The target was the PRC barrel domain of the ribosome maturation factor RimM from Heliobacterium modesticaldum. The site lay across several of its β-strands and adjoining loops, and the binder was a nanobody (VHH).

Target sequence: PDSYYHFQLEGLSVFTEAGERLGQIEEILETGSNDVYVVRQASPPGEVLIPALKSVVLKVDLAAGTMTVRLPDGL

Starting nanobody: QLQLVESGGGLVQAGGSMRLSCAASGTISDMMVGWHRQAPGKQRELVAKILFEAIWYDDSVKGRFTISRDNTKNTVYLQMNSLKVEDTAVYYCAALPFISRGKYYWGQGTQVTVSS

The two are predicted to dock like this:
């Protein structure tokens, strides 16, 4: 399956399927089962935790510098 | 709304130990939970955080503090050993839900005072 080094993912801009920008990956937490991306934005200040699951991380485009994710309803 | 209540603070002599508890009103097993502290005149700082098996400590407390979690009690602990006067602060528990749009839940804090 697709696997990436952390340095390749740090700094990527993270978007929802609808195109909303959530921020950029600033930290990756290794939890023993799946990684968790800490996605932060500065304005307004905010932080979103994204699990590295196939059902959540839909696309990683290193050339574009982006990651596309699916959030549960209402998030 | 998730509520967090810290307990276990108080007065302790330097070199002593203390355990703080952060009791949640609901499930926190899938949240990132952190302990922050704020000394008088200082900015609030993160000292430890836990998410599943991932644990992080600030260098100032590494080797002396241990964060742990009991998911059956919806409680996160901070075991503080070898306490120093510099550890004196109000300690706050904070939780960030998994796949959440950025809202931390905060407790009201518990005072820890380390006397020489």
């Amino acid at each position: 399956p697709d696997s990436y080094y952390h340095f390749q993912l740090e700094g990527l801009s993270v978007f929802t399927e609808a195109g909303e920008r959530l921020g950029q990956i600033e930290e990756i937490l290794e939890t023993g089962s799946n990684d968790v991306y800490v996605v932060r934005q500065a304005s307004p200040p905010g932080e979103v935790l994204i699990p590295a699951l196939k059902s959540v991380v839909l696309k990683v485009d290193l050339a574009a510098g982006t990651m596309t994710v699916r959030l549960p309803d209402g998030l | 709304q998730l509520q967090l209540v810290e307990s276990g603070g108080g007065l302790v002599q330097a070199g002593g130990s203390m355990r703080l508890s952060c009791a949640a009103s609901g499930t926190i097993s899938d949240m990132m939970v952190g302990w922050h502290r704020q000394a008088p005149g200082k900015q609030r700082e993160l000292v430890a955080k836990i998410l599943f098996e991932a644990i992080w400590y600030d260098d100032s407390v590494k080797g002396r503090f241990t964060i742990s979690r009991d998911n059956t009690k919806n409680t996160v602990y901070l075991q503080m050993n070898s306490l120093k006067v510099e550890d004196t602060a109000v300690y706050y528990c904070a939780a960030l839900p998994f796949i959440s749009r950025g809202k931390y839940y905060w407790g009201q804090g518990t005072q820890v005072t380390v006397s020489s």

All structures and outcomes described here were computed predictions, and none was verified by measurement. Residues were numbered sequentially along each chain, without an antibody scheme. Each step was compared with the baseline, meaning the best design up to that point.

Step 1 changed three CDR3 residues: proline 97 to tyrosine, arginine 101 to valine and tyrosine 104 to valine. Their original contacts were unknown, because the starting nanobody could not be placed reliably on the target. Predicted binding was reduced. The variant's placement was also uncertain, leaving no contacts to explain the loss.

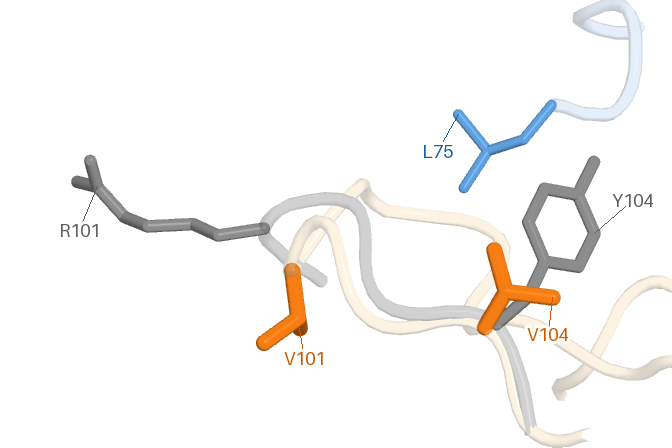
Arginine 101 to valine and tyrosine 104 to valine, with the old binder laid onto the new pose, old side chains in gray, new ones in orange and target Leu75 in blue. Here and below, any dashes link polar atoms that lie close in one sampled model; only those that persist from model to model count as bonds in the text.

Step 2 mutated leucine 51 to lysine in CDR2, again with no known contacts beforehand. The variant underperformed the start in silico. It too lacked a dependable binding mode, so the cause remained open.

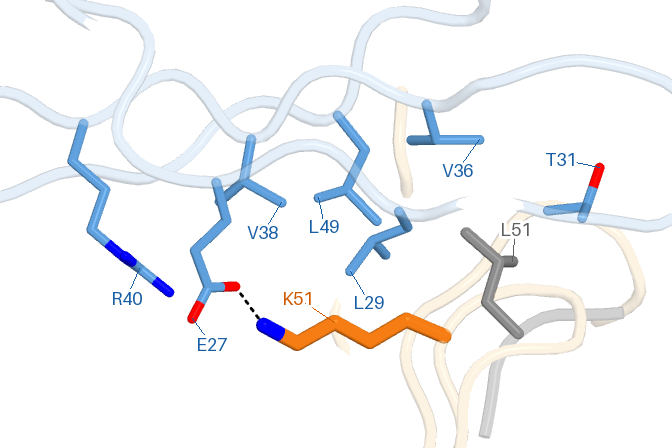
Leucine 51 to lysine, with target residues including Glu27, Leu29, Thr31 and Val36.

Step 3 changed tryptophan 56 to arginine, at another CDR2 position without assignable partners. Predicted affinity rose sharply, and this variant became the baseline. The nanobody now adopted a well-defined pose, in which Arg56 formed a salt bridge with target Glu27 and lay against target Leu29. Arginine probably suited this strand because its charged tip could pair with the acid while its aliphatic stem covered the nearby leucine.

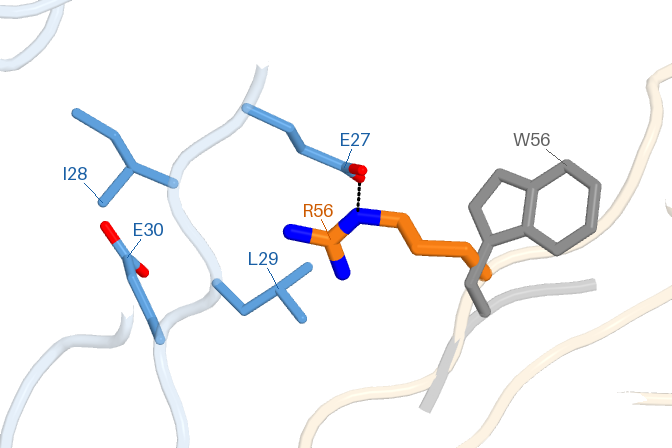
Tryptophan 56 to arginine, beside target Glu27, Ile28, Leu29 and Glu30.

Step 4 combined methionine 32 to arginine, phenylalanine 98 to proline and arginine 101 to isoleucine. Met32, in CDR1, had touched target Leu49, and Phe98 had covered target Val36, Leu49 and Pro51. Arg101 had made a salt bridge with target Glu20 and a backbone hydrogen bond to target Gln41. Predicted binding was greatly reduced, and the pose became uncertain. Removing a ring from a hydrophobic patch while adding a charge beside it was a plausible cause, although this step did not separate the mutations.

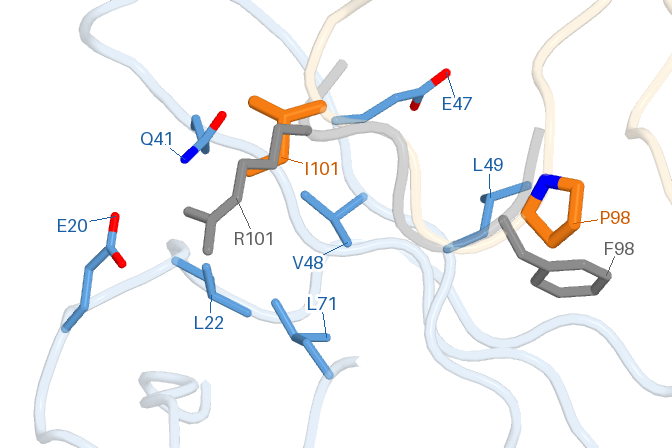
Arginine 101 to isoleucine and phenylalanine 98 to proline, with target residues including Glu20, Leu22, Gln41 and Leu49.

In step 5, arginine 56 to glutamine replaced the partner of target Glu27 and Leu29. The mutation was predicted to be very harmful, and no reliable pose remained. Glutamine is polar but shorter and neutral, which suggested that the position needed charge, reach or both.

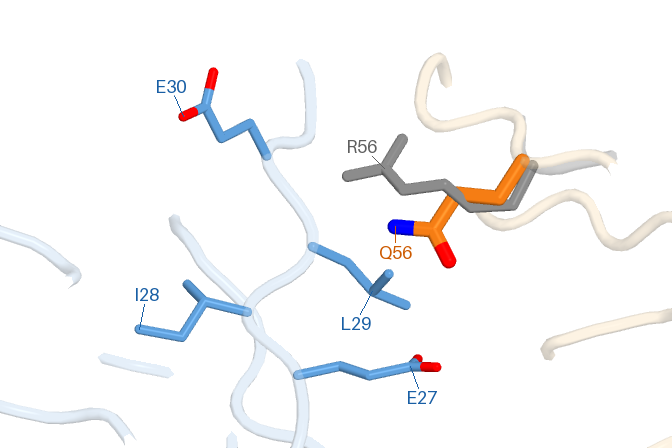
Arginine 56 to glutamine, with the target segment from Glu27 to Glu30.

Step 6 mutated phenylalanine 98 to tryptophan, enlarging the ring that rested on target Val36, Leu49 and Pro51. Predicted affinity fell. Trp98 kept target Val36 and Pro51 but lost Leu49, and binder Ile99 lost its main-chain hydrogen bond with that same leucine. The bulkier indole may have pushed CDR3 away from the target strand.

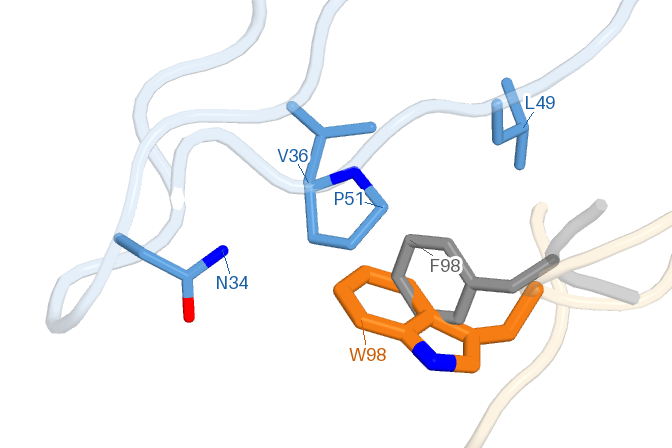
Phenylalanine 98 to tryptophan, among target Asn34, Val36, Leu49 and Pro51.

Step 7 changed glycine 102 to methionine in CDR3, where the glycine had shared a backbone hydrogen bond with target Glu47. This variant underperformed the baseline in silico. Met102 leaned on target Gly46 and the hydrogen bond was gone, perhaps because a side chain disfavored the backbone shape that glycine had allowed.

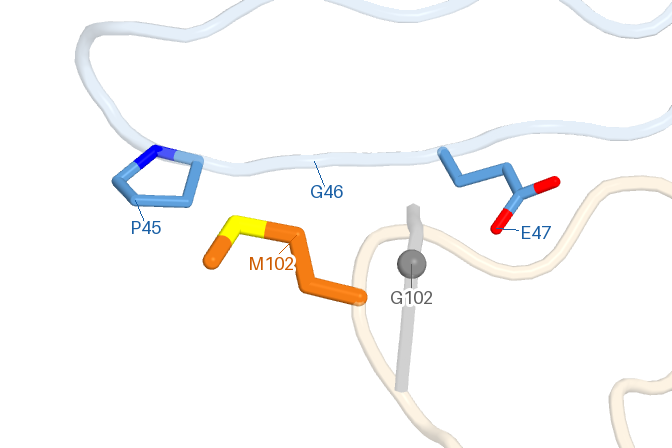
Glycine 102 to methionine, near target Pro45, Gly46 and Glu47.

Step 8 combined isoleucine 99 to leucine, arginine 101 to isoleucine and tyrosine 104 to proline. Ile99 had paired its backbone with target Leu49 and touched target Leu71, Pro72 and Leu75. Arg101 had engaged target Glu20 and Gln41, while Tyr104 had rested against target Glu47 and hydrogen-bonded to it. Predicted binding was improved, and all three mutations were carried forward.

Leu99 kept the backbone bond and target Leu71 and Pro72, giving up Leu75 but reaching target Ile50, Pro51 and Val56. Ile101 settled against target Leu22 and Leu71. Pro104 had no persistent partner, and binder Gly102 lost its bond to target Glu47. Better hydrophobic packing may have outweighed the lost polar contacts, but no single mutation could be credited.

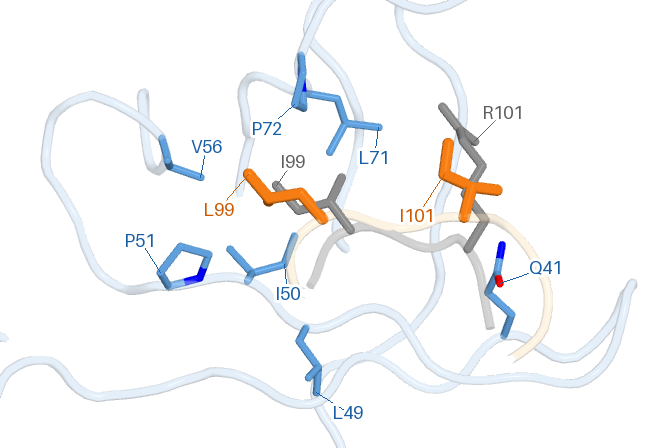
Isoleucine 99 to leucine and arginine 101 to isoleucine, with target residues including Leu49, Ile50, Pro51, Val56 and Leu71.

Step 9 changed glutamate 53 to glycine, isoleucine 55 to alanine and phenylalanine 98 to proline. In CDR2, Glu53 had only grazed target Thr31 and Gly32, and Ile55 had made no lasting contact. Phe98 had covered target Val36, Leu49 and Pro51. Predicted affinity fell steeply, and the nanobody could no longer be placed with confidence. Loss of Phe98, the most engaged of the three, was the likeliest cause, though it was not isolated here.

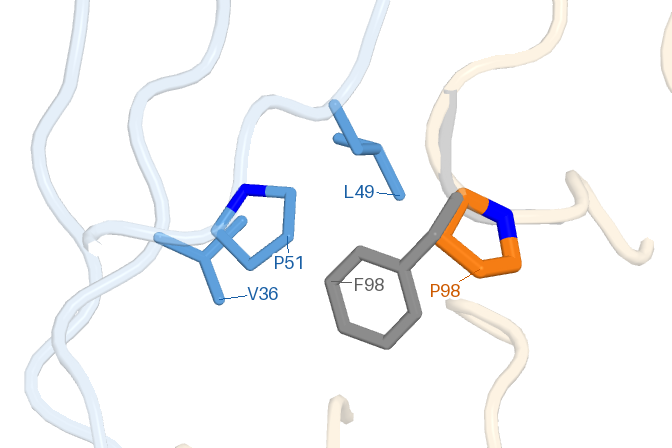
Phenylalanine 98 to proline, with target Val36, Leu49 and Pro51.

Step 10 returned isoleucine 101 to arginine, replacing a side chain that touched target Leu22 and Leu71. Predicted binding was essentially unchanged, and the baseline kept Ile101. Arg101 regained the salt bridge with target Glu20 and also contacted target Leu71. This part of the site apparently accepted either an ion pair or nonpolar packing, so the gain in step 8 more likely came from position 99, position 104 or both.

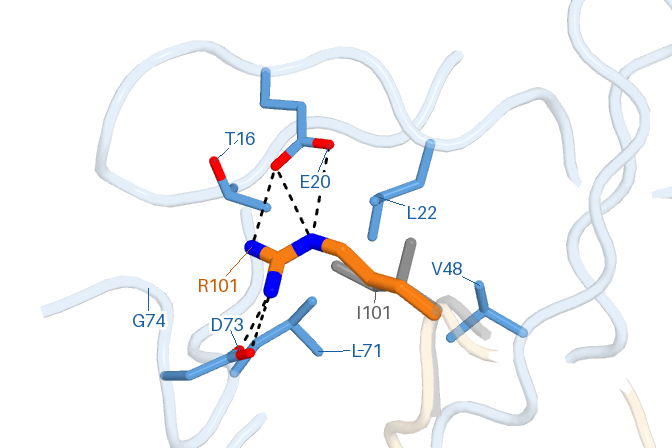
Isoleucine 101 to arginine, with target residues including Glu20, Leu22, Val48 and Leu71.

Step 11 mutated leucine 96 to lysine, at a CDR3 position lying against target Glu47 and Leu49. The mutation was predicted to be harmless but offered no clear gain and was not kept. Lys96 preserved both contacts and added a hydrogen bond to the backbone of target Glu47, while binder Ile101 shifted from target Leu22 and Leu71 to Val48. The lysine's methylene chain probably stood in for leucine.

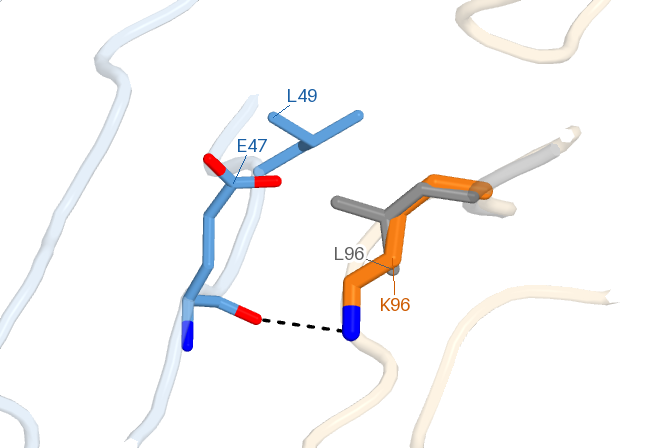
Leucine 96 to lysine, beside target Glu47 and Leu49.

Step 12 changed leucine 99 to phenylalanine. Besides its backbone bond with target Leu49, the leucine had contacted target Ile50, Pro51, Val56, Leu71 and Pro72. The variant outperformed the baseline in silico and replaced it. Phe99 retained all these interactions and extended to target Leu75, although binder Ile101 lost touch with target Leu71. The ring seemed to span a hydrophobic pocket that isoleucine and leucine had each filled only in part.

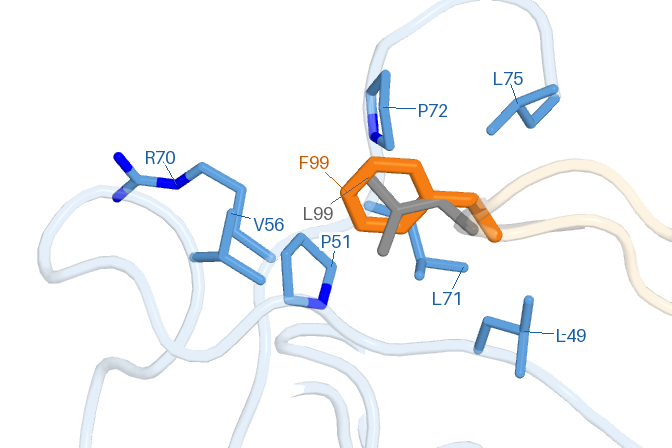
Leucine 99 to phenylalanine, with target residues including Pro51, Val56, Leu71, Pro72 and Leu75.

In step 13, arginine 56 to tyrosine replaced the side chain that paired with target Glu27 and covered target Leu29. Predicted binding was reduced. Tyr56 found no stable contact, and binder Lys49 now lay close to the like-charged target Arg40. As with tryptophan and glutamine, a neutral residue appeared unable to substitute for the salt bridge.

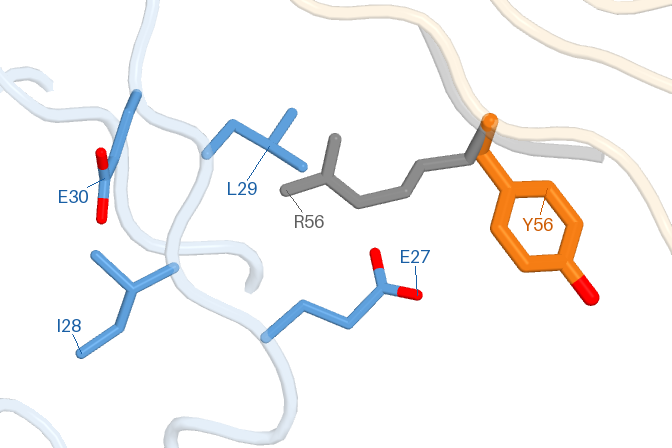
Arginine 56 to tyrosine, with target Glu27, Ile28, Leu29 and Glu30.

Step 14 tested proline 97 to tyrosine alone, where the proline had merely brushed target Leu49. The mutation was predicted to be harmful. Tyr97 made the same marginal contact, so the interface did not explain the result. Proline may instead have helped to hold CDR3 in shape.

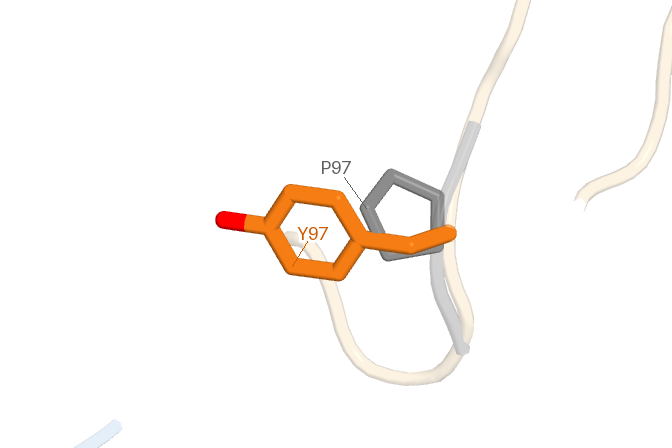
Proline 97 to tyrosine, with no target residue near enough to be drawn.

Step 15 tested phenylalanine 98 to proline on its own, at the patch formed by target Val36, Leu49 and Pro51. Predicted affinity fell by a wide margin. Pro98 only skimmed target Leu49, and binder Phe99 lost contact with target Leu71. Proline probably both uncovered the patch and distorted the loop, which could have accounted for much of the loss in steps 4 and 9.

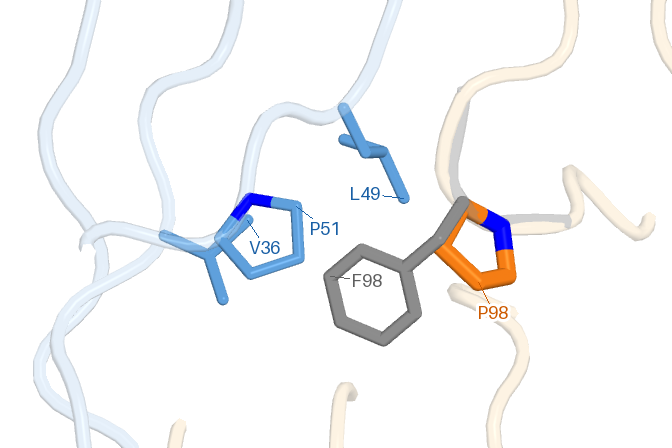
Phenylalanine 98 to proline, beside target Val36, Leu49 and Pro51.

Step 16 combined leucine 96 to valine, proline 97 to leucine and phenylalanine 99 to proline. Leu96 had lain against target Glu47 and Leu49, Pro97 had grazed the latter, and Phe99 had filled the hydrophobic pocket while bonding to the backbone of target Leu49. The variant underperformed severely in silico and had no trustworthy pose. Proline lacks both an amide hydrogen and an aromatic ring, so it may have disrupted both roles of position 99, though the other mutations could have contributed.

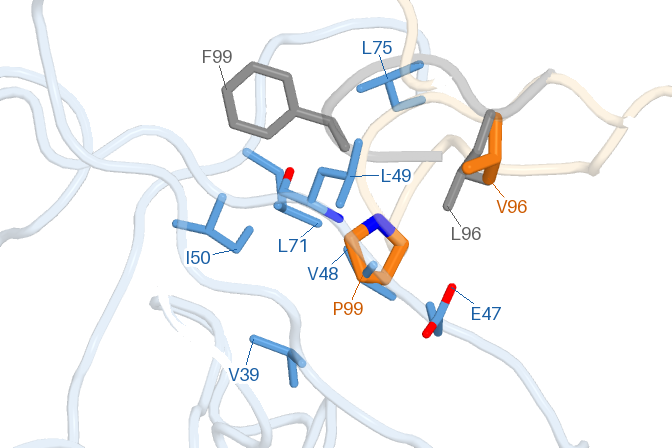
Phenylalanine 99 to proline and leucine 96 to valine, with the variant laid onto the earlier design's pose and target residues including Glu47, Leu49, Ile50, Leu71 and Leu75.

The best design overall was that of step 12, which far outperformed the start in silico and had a confidently predicted interface. It differed from the start by tryptophan 56 to arginine, isoleucine 99 to phenylalanine, arginine 101 to isoleucine and tyrosine 104 to proline.

Final nanobody: QLQLVESGGGLVQAGGSMRLSCAASGTISDMMVGWHRQAPGKQRELVAKILFEAIRYDDSVKGRFTISRDNTKNTVYLQMNSLKVEDTAVYYCAALPFFSIGKPYWGQGTQVTVSS

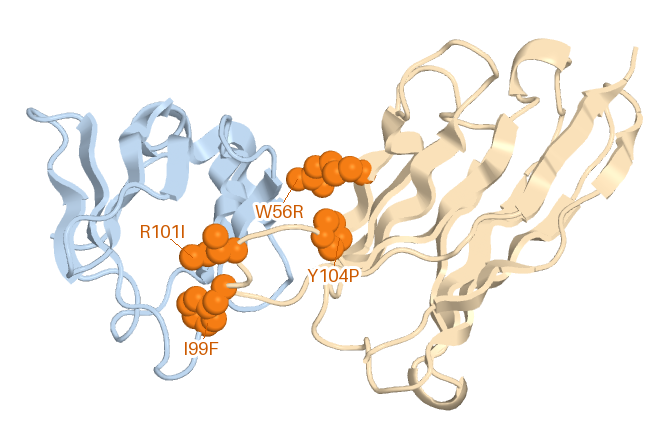
The whole final complex, with the target in pale blue, the binder in pale orange and side chains that differ from the start as orange spheres.

Overall, the predictions favored a binder with positive charge facing target Glu27 and hydrophobic side chains around the strand bearing target Leu49. Binder Arg56 and Lys49 supplied the charge, and arginine was preferred at position 56 over every neutral residue tried. In CDR3, the predictions favored phenylalanine at position 98, over target Val36, Leu49 and Pro51, and again at position 99, where it paired with the strand backbone and filled the pocket lined by target Ile50, Pro51, Val56, Leu71, Pro72 and Leu75. Binder Met32 and Leu96 added packing on target Leu49, while binder Leu51, Phe52 and Ala54 gathered around target Thr31. Positions 96 and 101 tolerated either an aliphatic or a long basic side chain. The changes predicted to be best avoided were neutralizing position 56, placing tryptophan or proline at 98, introducing lysine at 51, and replacing Pro97 or Gly102 with a bulky residue.